The target was a glutamine amidotransferase type-2 domain-containing protein from Curtobacterium sp. Leaf261, possibly a single domain of it: MDAHGSPARTTLAAHMNAMRQPRLDTDCTGRITVVADGSSAGTDERRAVLVDLGHAFVTTDDAELVAHLVERALAVDQDFVAAVRVAMVQLAGARPFVVLDAESGRLLLAEPAAWSGGVVRELTA

The starting binder was a nanobody of 119 residues: EVQLLESGGGLVQPGGSLRLSCAASGRTSRIQRMAWFRQAPGKERELVSEIVLGGFTNYADSVKGRFTISRDNSKNTLYLQMNSLKPEDTAVYYCNALDITSLGVNSYWGQGTLVTVSS

This is the structural model for those sequences.
Amino acid sequence: MDAHGSPARTTLAAHMNAMRQPRLDTDCTGRITVVADGSSAGTDERRAVLVDLGHAFVTTDDAELVAHLVERALAVDQDFVAAVRVAMVQLAGARPFVVLDAESGRLLLAEPAAWSGGVVRELTA
Amino acid sequence: EVQLLESGGGLVQPGGSLRLSCAASGRTSRIQRMAWFRQAPGKERELVSEIVLGGFTNYADSVKGRFTISRDNSKNTLYLQMNSLKPEDTAVYYCNALDITSLGVNSYWGQGTLVTVSS
């Protein structure tokens, strides 16, 4: 923890500690950071489609896939919360993930659910 | 709001095929995901297949290679081609759509269509 843990960073650490194998990855631009459990095989069809659209991947982490899905959604609609919801519904059945927007400093928790699409909530101190 | 209407269910012998359709109407422009779920008697409703905007698809392990999901965006219609049907595929099949608004994610369901696989 830095000398002054920000509320968002402290909250992020708490959710990371509840994860089995948390990974932290960014999108192509560096704006979007995602924390999520797990690492898919490098054969996920969504990664291949994103690579064809110009996204670059350096890991097999699920967090990296999510970061690029949010980046793509932001390219369509600049609303950060809406973009996280789009990524969340594309990952129905996935584990929860946390998203940080470096531009606004907002930190969102996404809890995907196949039945309902899931819930996004903002994390605070 | 979105209305969903399923059709195409029926009685079929093992090894047979059926094609399910789900016509979407109403405010369909914000639909981000469509899916097929099924519920067998005495069991929980389970995801069978899904398709998201951009064409990504996913399938339950039990149906991979036998079922194909597709969407005709010009007709706002979701399809499920079911081949090599087995008795364990017997269930009510439900169409689902998720849209996204400023207030959150909304989930819409059709009435269901019955598929019976029996000799």

The site combined helical surfaces, including target Val49, Val86 and Val89, with loops such as the one bearing Ser116. Initially, the binder's CDR3 lay against target Arg85, Val86 and Val89, its CDR2 met Arg46, Val49 and Gln90, and its framework covered Ala114 and Trp115. Numbering is sequential along each chain rather than by an antibody scheme. All structures and outcomes were computed, and no affinity was measured. Each round was built on, and compared with, the best design so far, called the reference.

The first round combined F56W/V105Y, and predicted affinity was lower. Binder Phe56 in CDR2 had rested on target Arg46 and Val49, and binder Val105 in CDR3 on target Arg85 and Val89. Both replacements added bulk, but the variant had no reliable pose, and neither could be blamed individually.

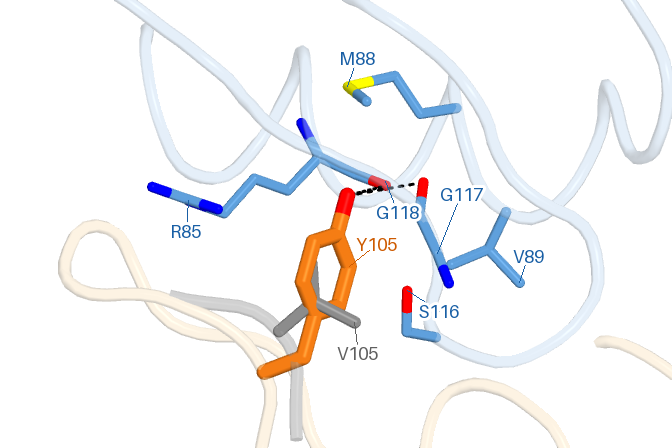
V105Y near target Arg85, Val89 and Ser116, with the old side chain gray, the new one orange and target residues blue. Dashes in these pictures mark polar contacts in a single prediction; the text counts only contacts that most of the models share.

V105T, in round two, also weakened predicted binding and left the pose uncertain. Threonine resembles valine in shape but exchanges a methyl for a hydroxyl, which may have suited the nonpolar contact with target Val89 less well.

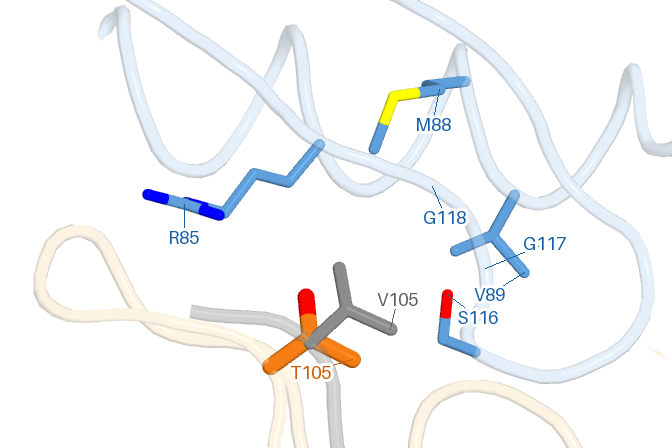
V105T with target Arg85, Val89 and Ser116.

Round three introduced G104P, which was predicted to be severely damaging. Gly104 in CDR3 had only grazed target Arg85, so lost contacts hardly explained the result. No dependable pose emerged; proline may have excluded a loop conformation open to glycine.

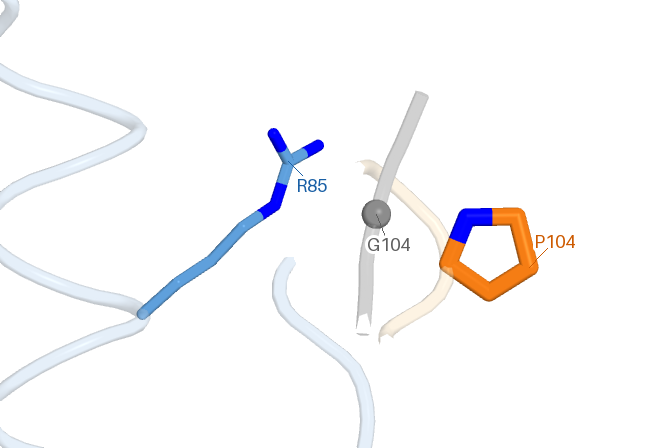
G104P, overlaid on the earlier pose, beside target Arg85.

With S107R in round four, predicted affinity fell sharply. Ser107 in CDR3 had hydrogen-bonded to the backbone of target Trp115 and leaned on Ser116. The variant could not be placed confidently, and a long, charged arginine was probably a poor substitute at such close range.

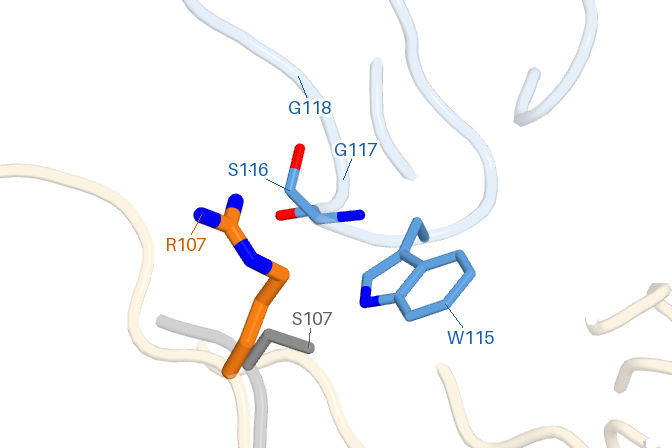
S107R, overlaid on the earlier pose, with target Trp115, Ser116 and Gly117.

Round five tested I100F and gave much weaker predicted binding. Ile100 in CDR3 had nestled against target Arg85, Val86 and Val89. Phenylalanine preserved hydrophobicity, yet yielded no trustworthy pose, suggesting that shape mattered here as well.

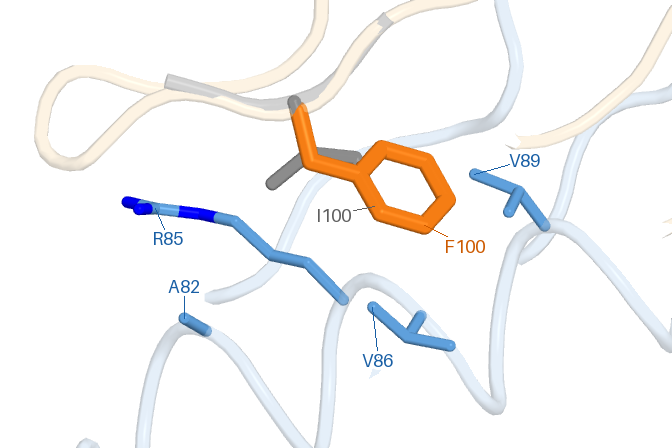
I100F, overlaid on the earlier pose, with target Arg85, Val86 and Val89.

The pair E50V/L98V, in round six, lowered predicted affinity greatly. Glu50 in CDR2 had only brushed target Ala92, whereas Leu98 in CDR3 had contacted target Val89, Ser116 and Gly117. The replacements removed a charge and shortened a packing side chain, but their effects were inseparable, and the pose was unresolved.

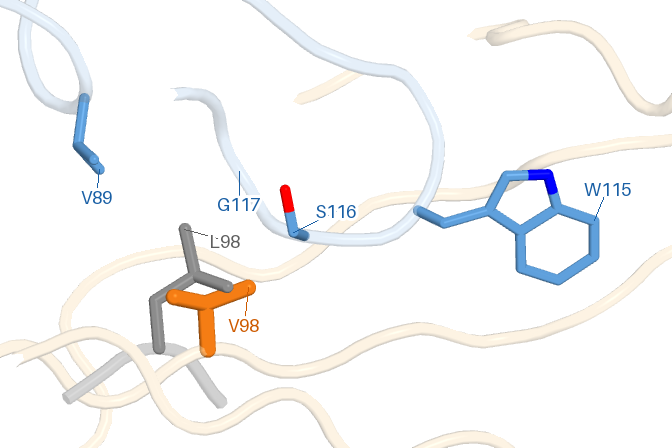
L98V with target Val89, Ser116 and Gly117.

S102L, in round seven, was predicted to be highly damaging and gave no reliable pose. Ser102 in CDR3 had formed a backbone hydrogen bond with target Arg85. Leucine could in principle form the same bond, so its bulk or the missing hydroxyl may have disturbed the loop.

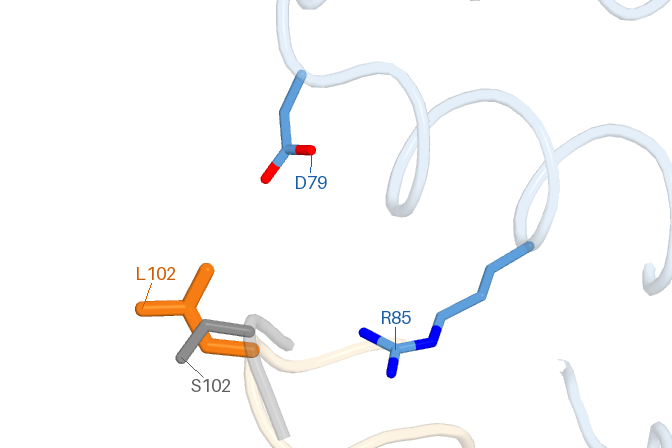
S102L near target Asp79 and Arg85.

In round eight, S107T reduced predicted affinity, though less drastically than arginine had. Threonine retained a hydroxyl that might reach the backbone of target Trp115, but the pose was again uncertain. Together, the two replacements suggested little room beyond serine in this arrangement.

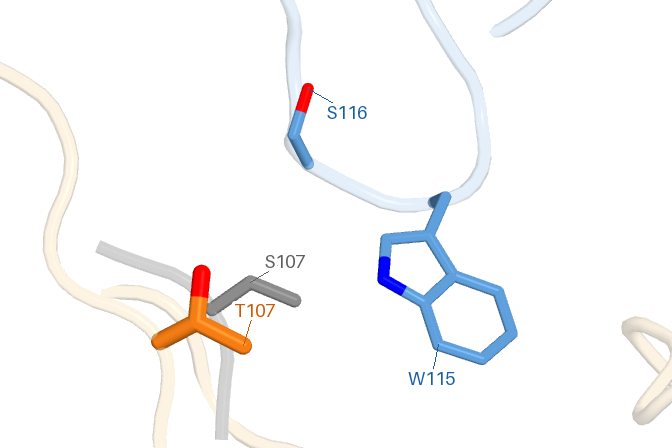
S107T beside target Trp115 and Ser116.

Round nine took E50V alone, and predicted binding was far weaker, with no settled pose. This replacement could therefore account for round six, leaving the effect of L98V unknown. The marginal contact with target Ala92 did not explain the loss. The starting design remained the reference.

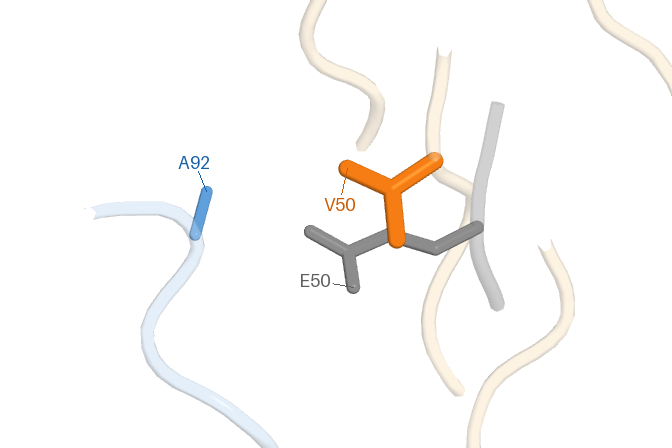
E50V near target Ala92.

G55V, in round ten, gave much higher predicted affinity. Gly55 in CDR2 had made no lasting contact, whereas valine packed against target Val49. The pose shifted, bringing binder Leu53 onto target Arg72, Ala73 and Val76. Meanwhile, binder Arg33 lost its hydrogen bond to the backbone of target Ala114, and binder Phe37 left Ala114 and Trp115. The new hydrophobic packing on the helices apparently outweighed these losses, and the variant became the reference.

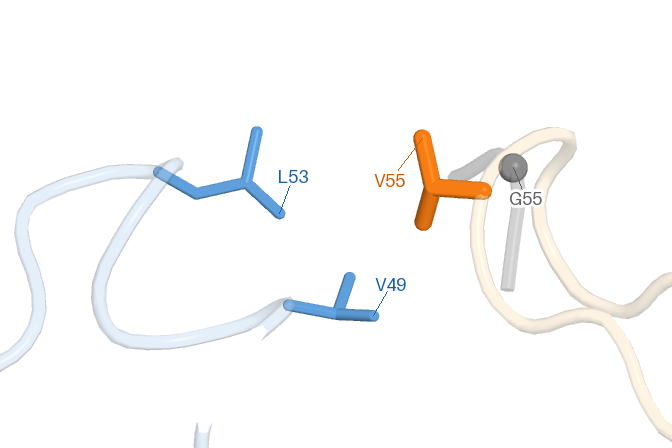
G55V, with the old binder overlaid on the new pose, beside target Val49 and Leu53.

Round eleven introduced R33N, and predicted binding weakened. Arg33 in CDR1 now lay on target Val89; asparagine kept that contact and added Trp115, which binder Ala35 and Phe37 also reached. Binder Gln32 moved from target Val86 to Val76, and binder Leu53 lost target Arg72 and Val76. Regaining Trp115 seemed a poor exchange for packing on the helices.

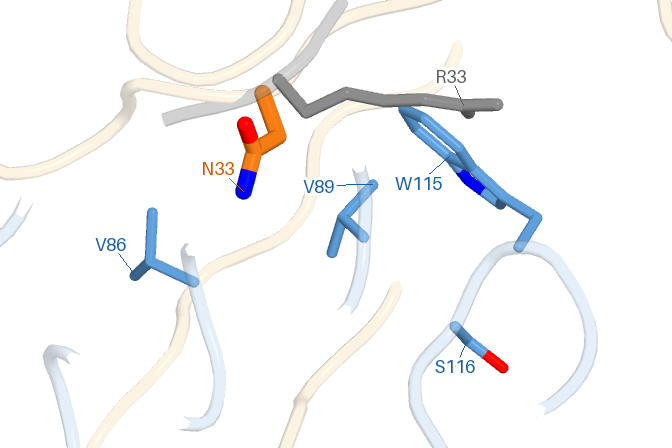
R33N with target Val86, Val89 and Trp115.

In round twelve, R30K/L103Y was predicted to be advantageous. Lys30 in CDR1 preserved the arginine's salt bridge to target Asp77 and also packed against that residue. Tyr103 in CDR3, like the leucine before it, scarcely met target Arg85, while binder Arg33 and Ile100 lost contact with target Val89. The closer fit at Asp77 may have helped, but neither replacement was tested alone. Both joined G55V in the reference.

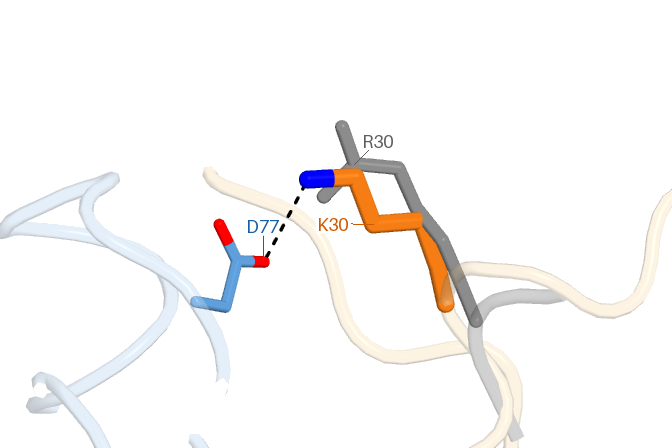
R30K beside target Asp77.

I100P/T101A, in round thirteen, left predicted affinity far lower. Ile100 had packed on target Arg85 and Val86, whereas proline only skimmed Asp77 and Ala82. The backbone hydrogen bond from binder Thr101 to target Arg85 vanished, and alanine made no stable contact. In the shifted pose, binder Gln32 gained target Ala73 and Val76, but binder Val52, Leu53 and Phe56 lost target Gln90, Val76 and Arg72, respectively. Since alanine offers the same backbone groups as threonine, the broken bond probably reflected a displaced CDR3, although either replacement could have caused it.

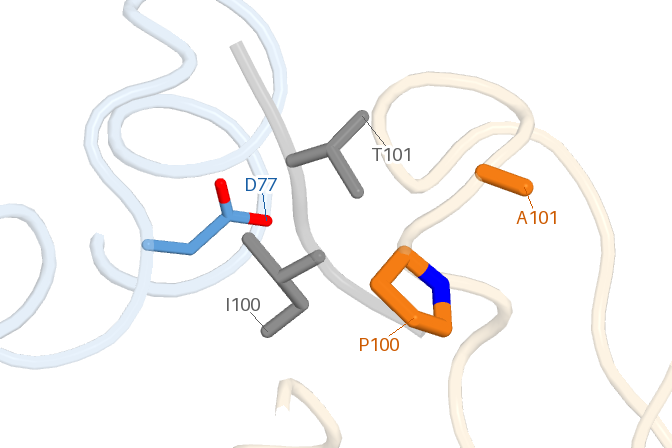
I100P/T101A, with the old binder overlaid on the new pose, near target Asp77.

Round fourteen tried S102Y, for which predicted binding was weaker. Tyrosine kept the serine's contact with target Val81 and its backbone hydrogen bond to Arg85, and also reached Asp79. Binder Arg33 regained target Val89, while binder Lys30 stopped packing on target Asp77. These contacts did not clearly explain the decline, but the earlier leucine result also pointed to a preference for a small residue.

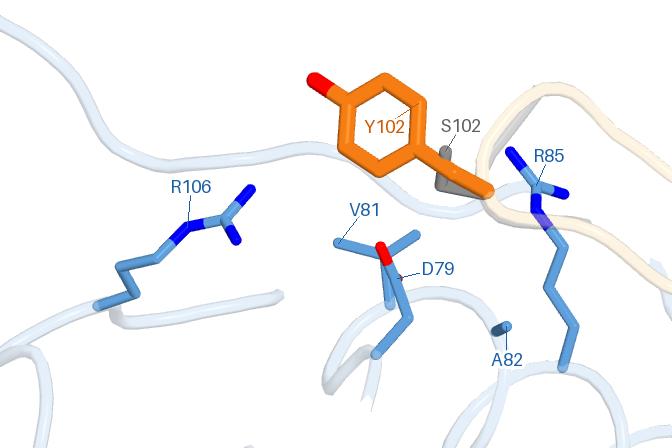
S102Y with target Asp79, Val81 and Arg85.

L53E/I100Y, in round fifteen, was predicted to be very damaging and produced no credible pose. Binder Leu53 had sat among target Arg72, Ala73, Val76 and Val86, a largely nonpolar patch where a carboxylate would probably be costly to bury despite the nearby arginine. Tyrosine at position 100 again offered a ring to target Arg85 and Val86, as phenylalanine had. Either replacement could have been responsible.

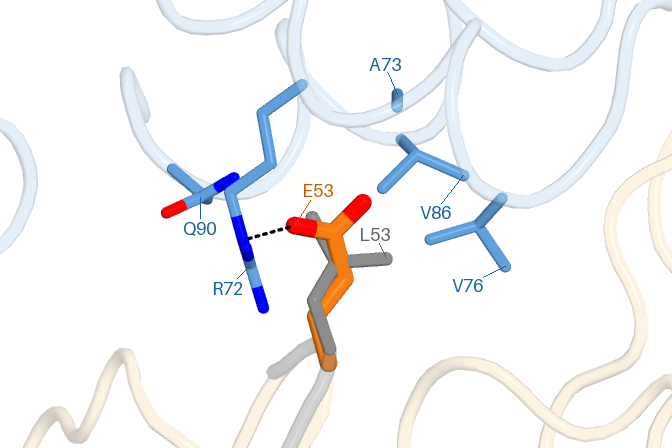
L53E with target Arg72, Ala73, Val76 and Val86.

Round sixteen introduced Q32Y, and predicted affinity rose. Gln32 in CDR1 had packed only on target Val86; tyrosine spanned Val76, Asp77 and Val86 and hydrogen-bonded to Asp77. A ring with a polar tip plausibly suited two valines bordered by an acid. Binder Arg33 and Ile100 recovered target Val89, while binder Lys30 gave up its packing on target Asp77 but kept the salt bridge. This replacement was retained.

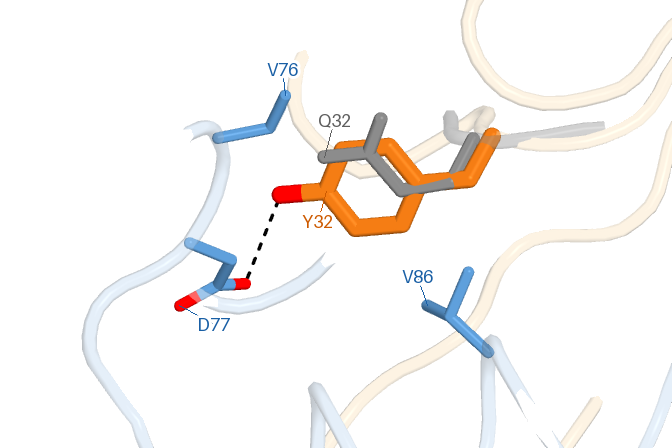
Q32Y with target Val76, Asp77 and Val86.

The best design overall carried R30K/Q32Y/G55V/L103Y, with a confidently modelled interface and far stronger predicted binding than the starting nanobody: EVQLLESGGGLVQPGGSLRLSCAASGRTSKIYRMAWFRQAPGKERELVSEIVLGVFTNYADSVKGRFTISRDNSKNTLYLQMNSLKPEDTAVYYCNALDITSYGVNSYWGQGTLVTVSS

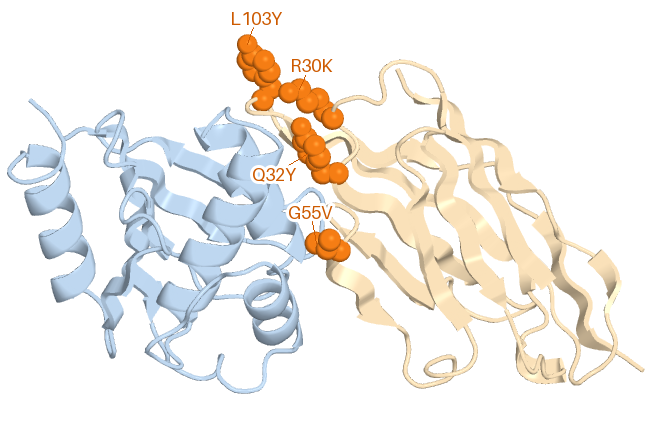
The final complex, with the target pale blue, the binder pale orange and the side chains that differ from the start as orange spheres.

For this target, the predictions favored hydrophobic coverage of the helices over contact with Ala114 and Trp115. In CDR2, this meant valine at position 55 against target Val49, leucine at 53 among target Arg72, Ala73, Val76 and Val86, and phenylalanine at 56 stretching from target Arg46 and Val49 to Leu69, Arg72 and Gln90. In CDR1, target Asp77 was well served by a positive charge at binder position 30 and a tyrosine at 32, with Arg33 kept on target Val89. In CDR3, the favored arrangement had aliphatic Leu98 and Ile100 on target Val89, and the backbones of binder Thr101 and Ser102 hydrogen-bonded to target Arg85.

The predictions disfavored aromatic residues at binder position 100, bulky ones at 102 and asparagine at 33. In the starting design they also argued against proline at 104, threonine at 105, enlarging Ser107 and replacing Glu50 with valine. Glu50 and Gly104 had hardly contacted the target, so sparse contact was no assurance that a position could be changed freely.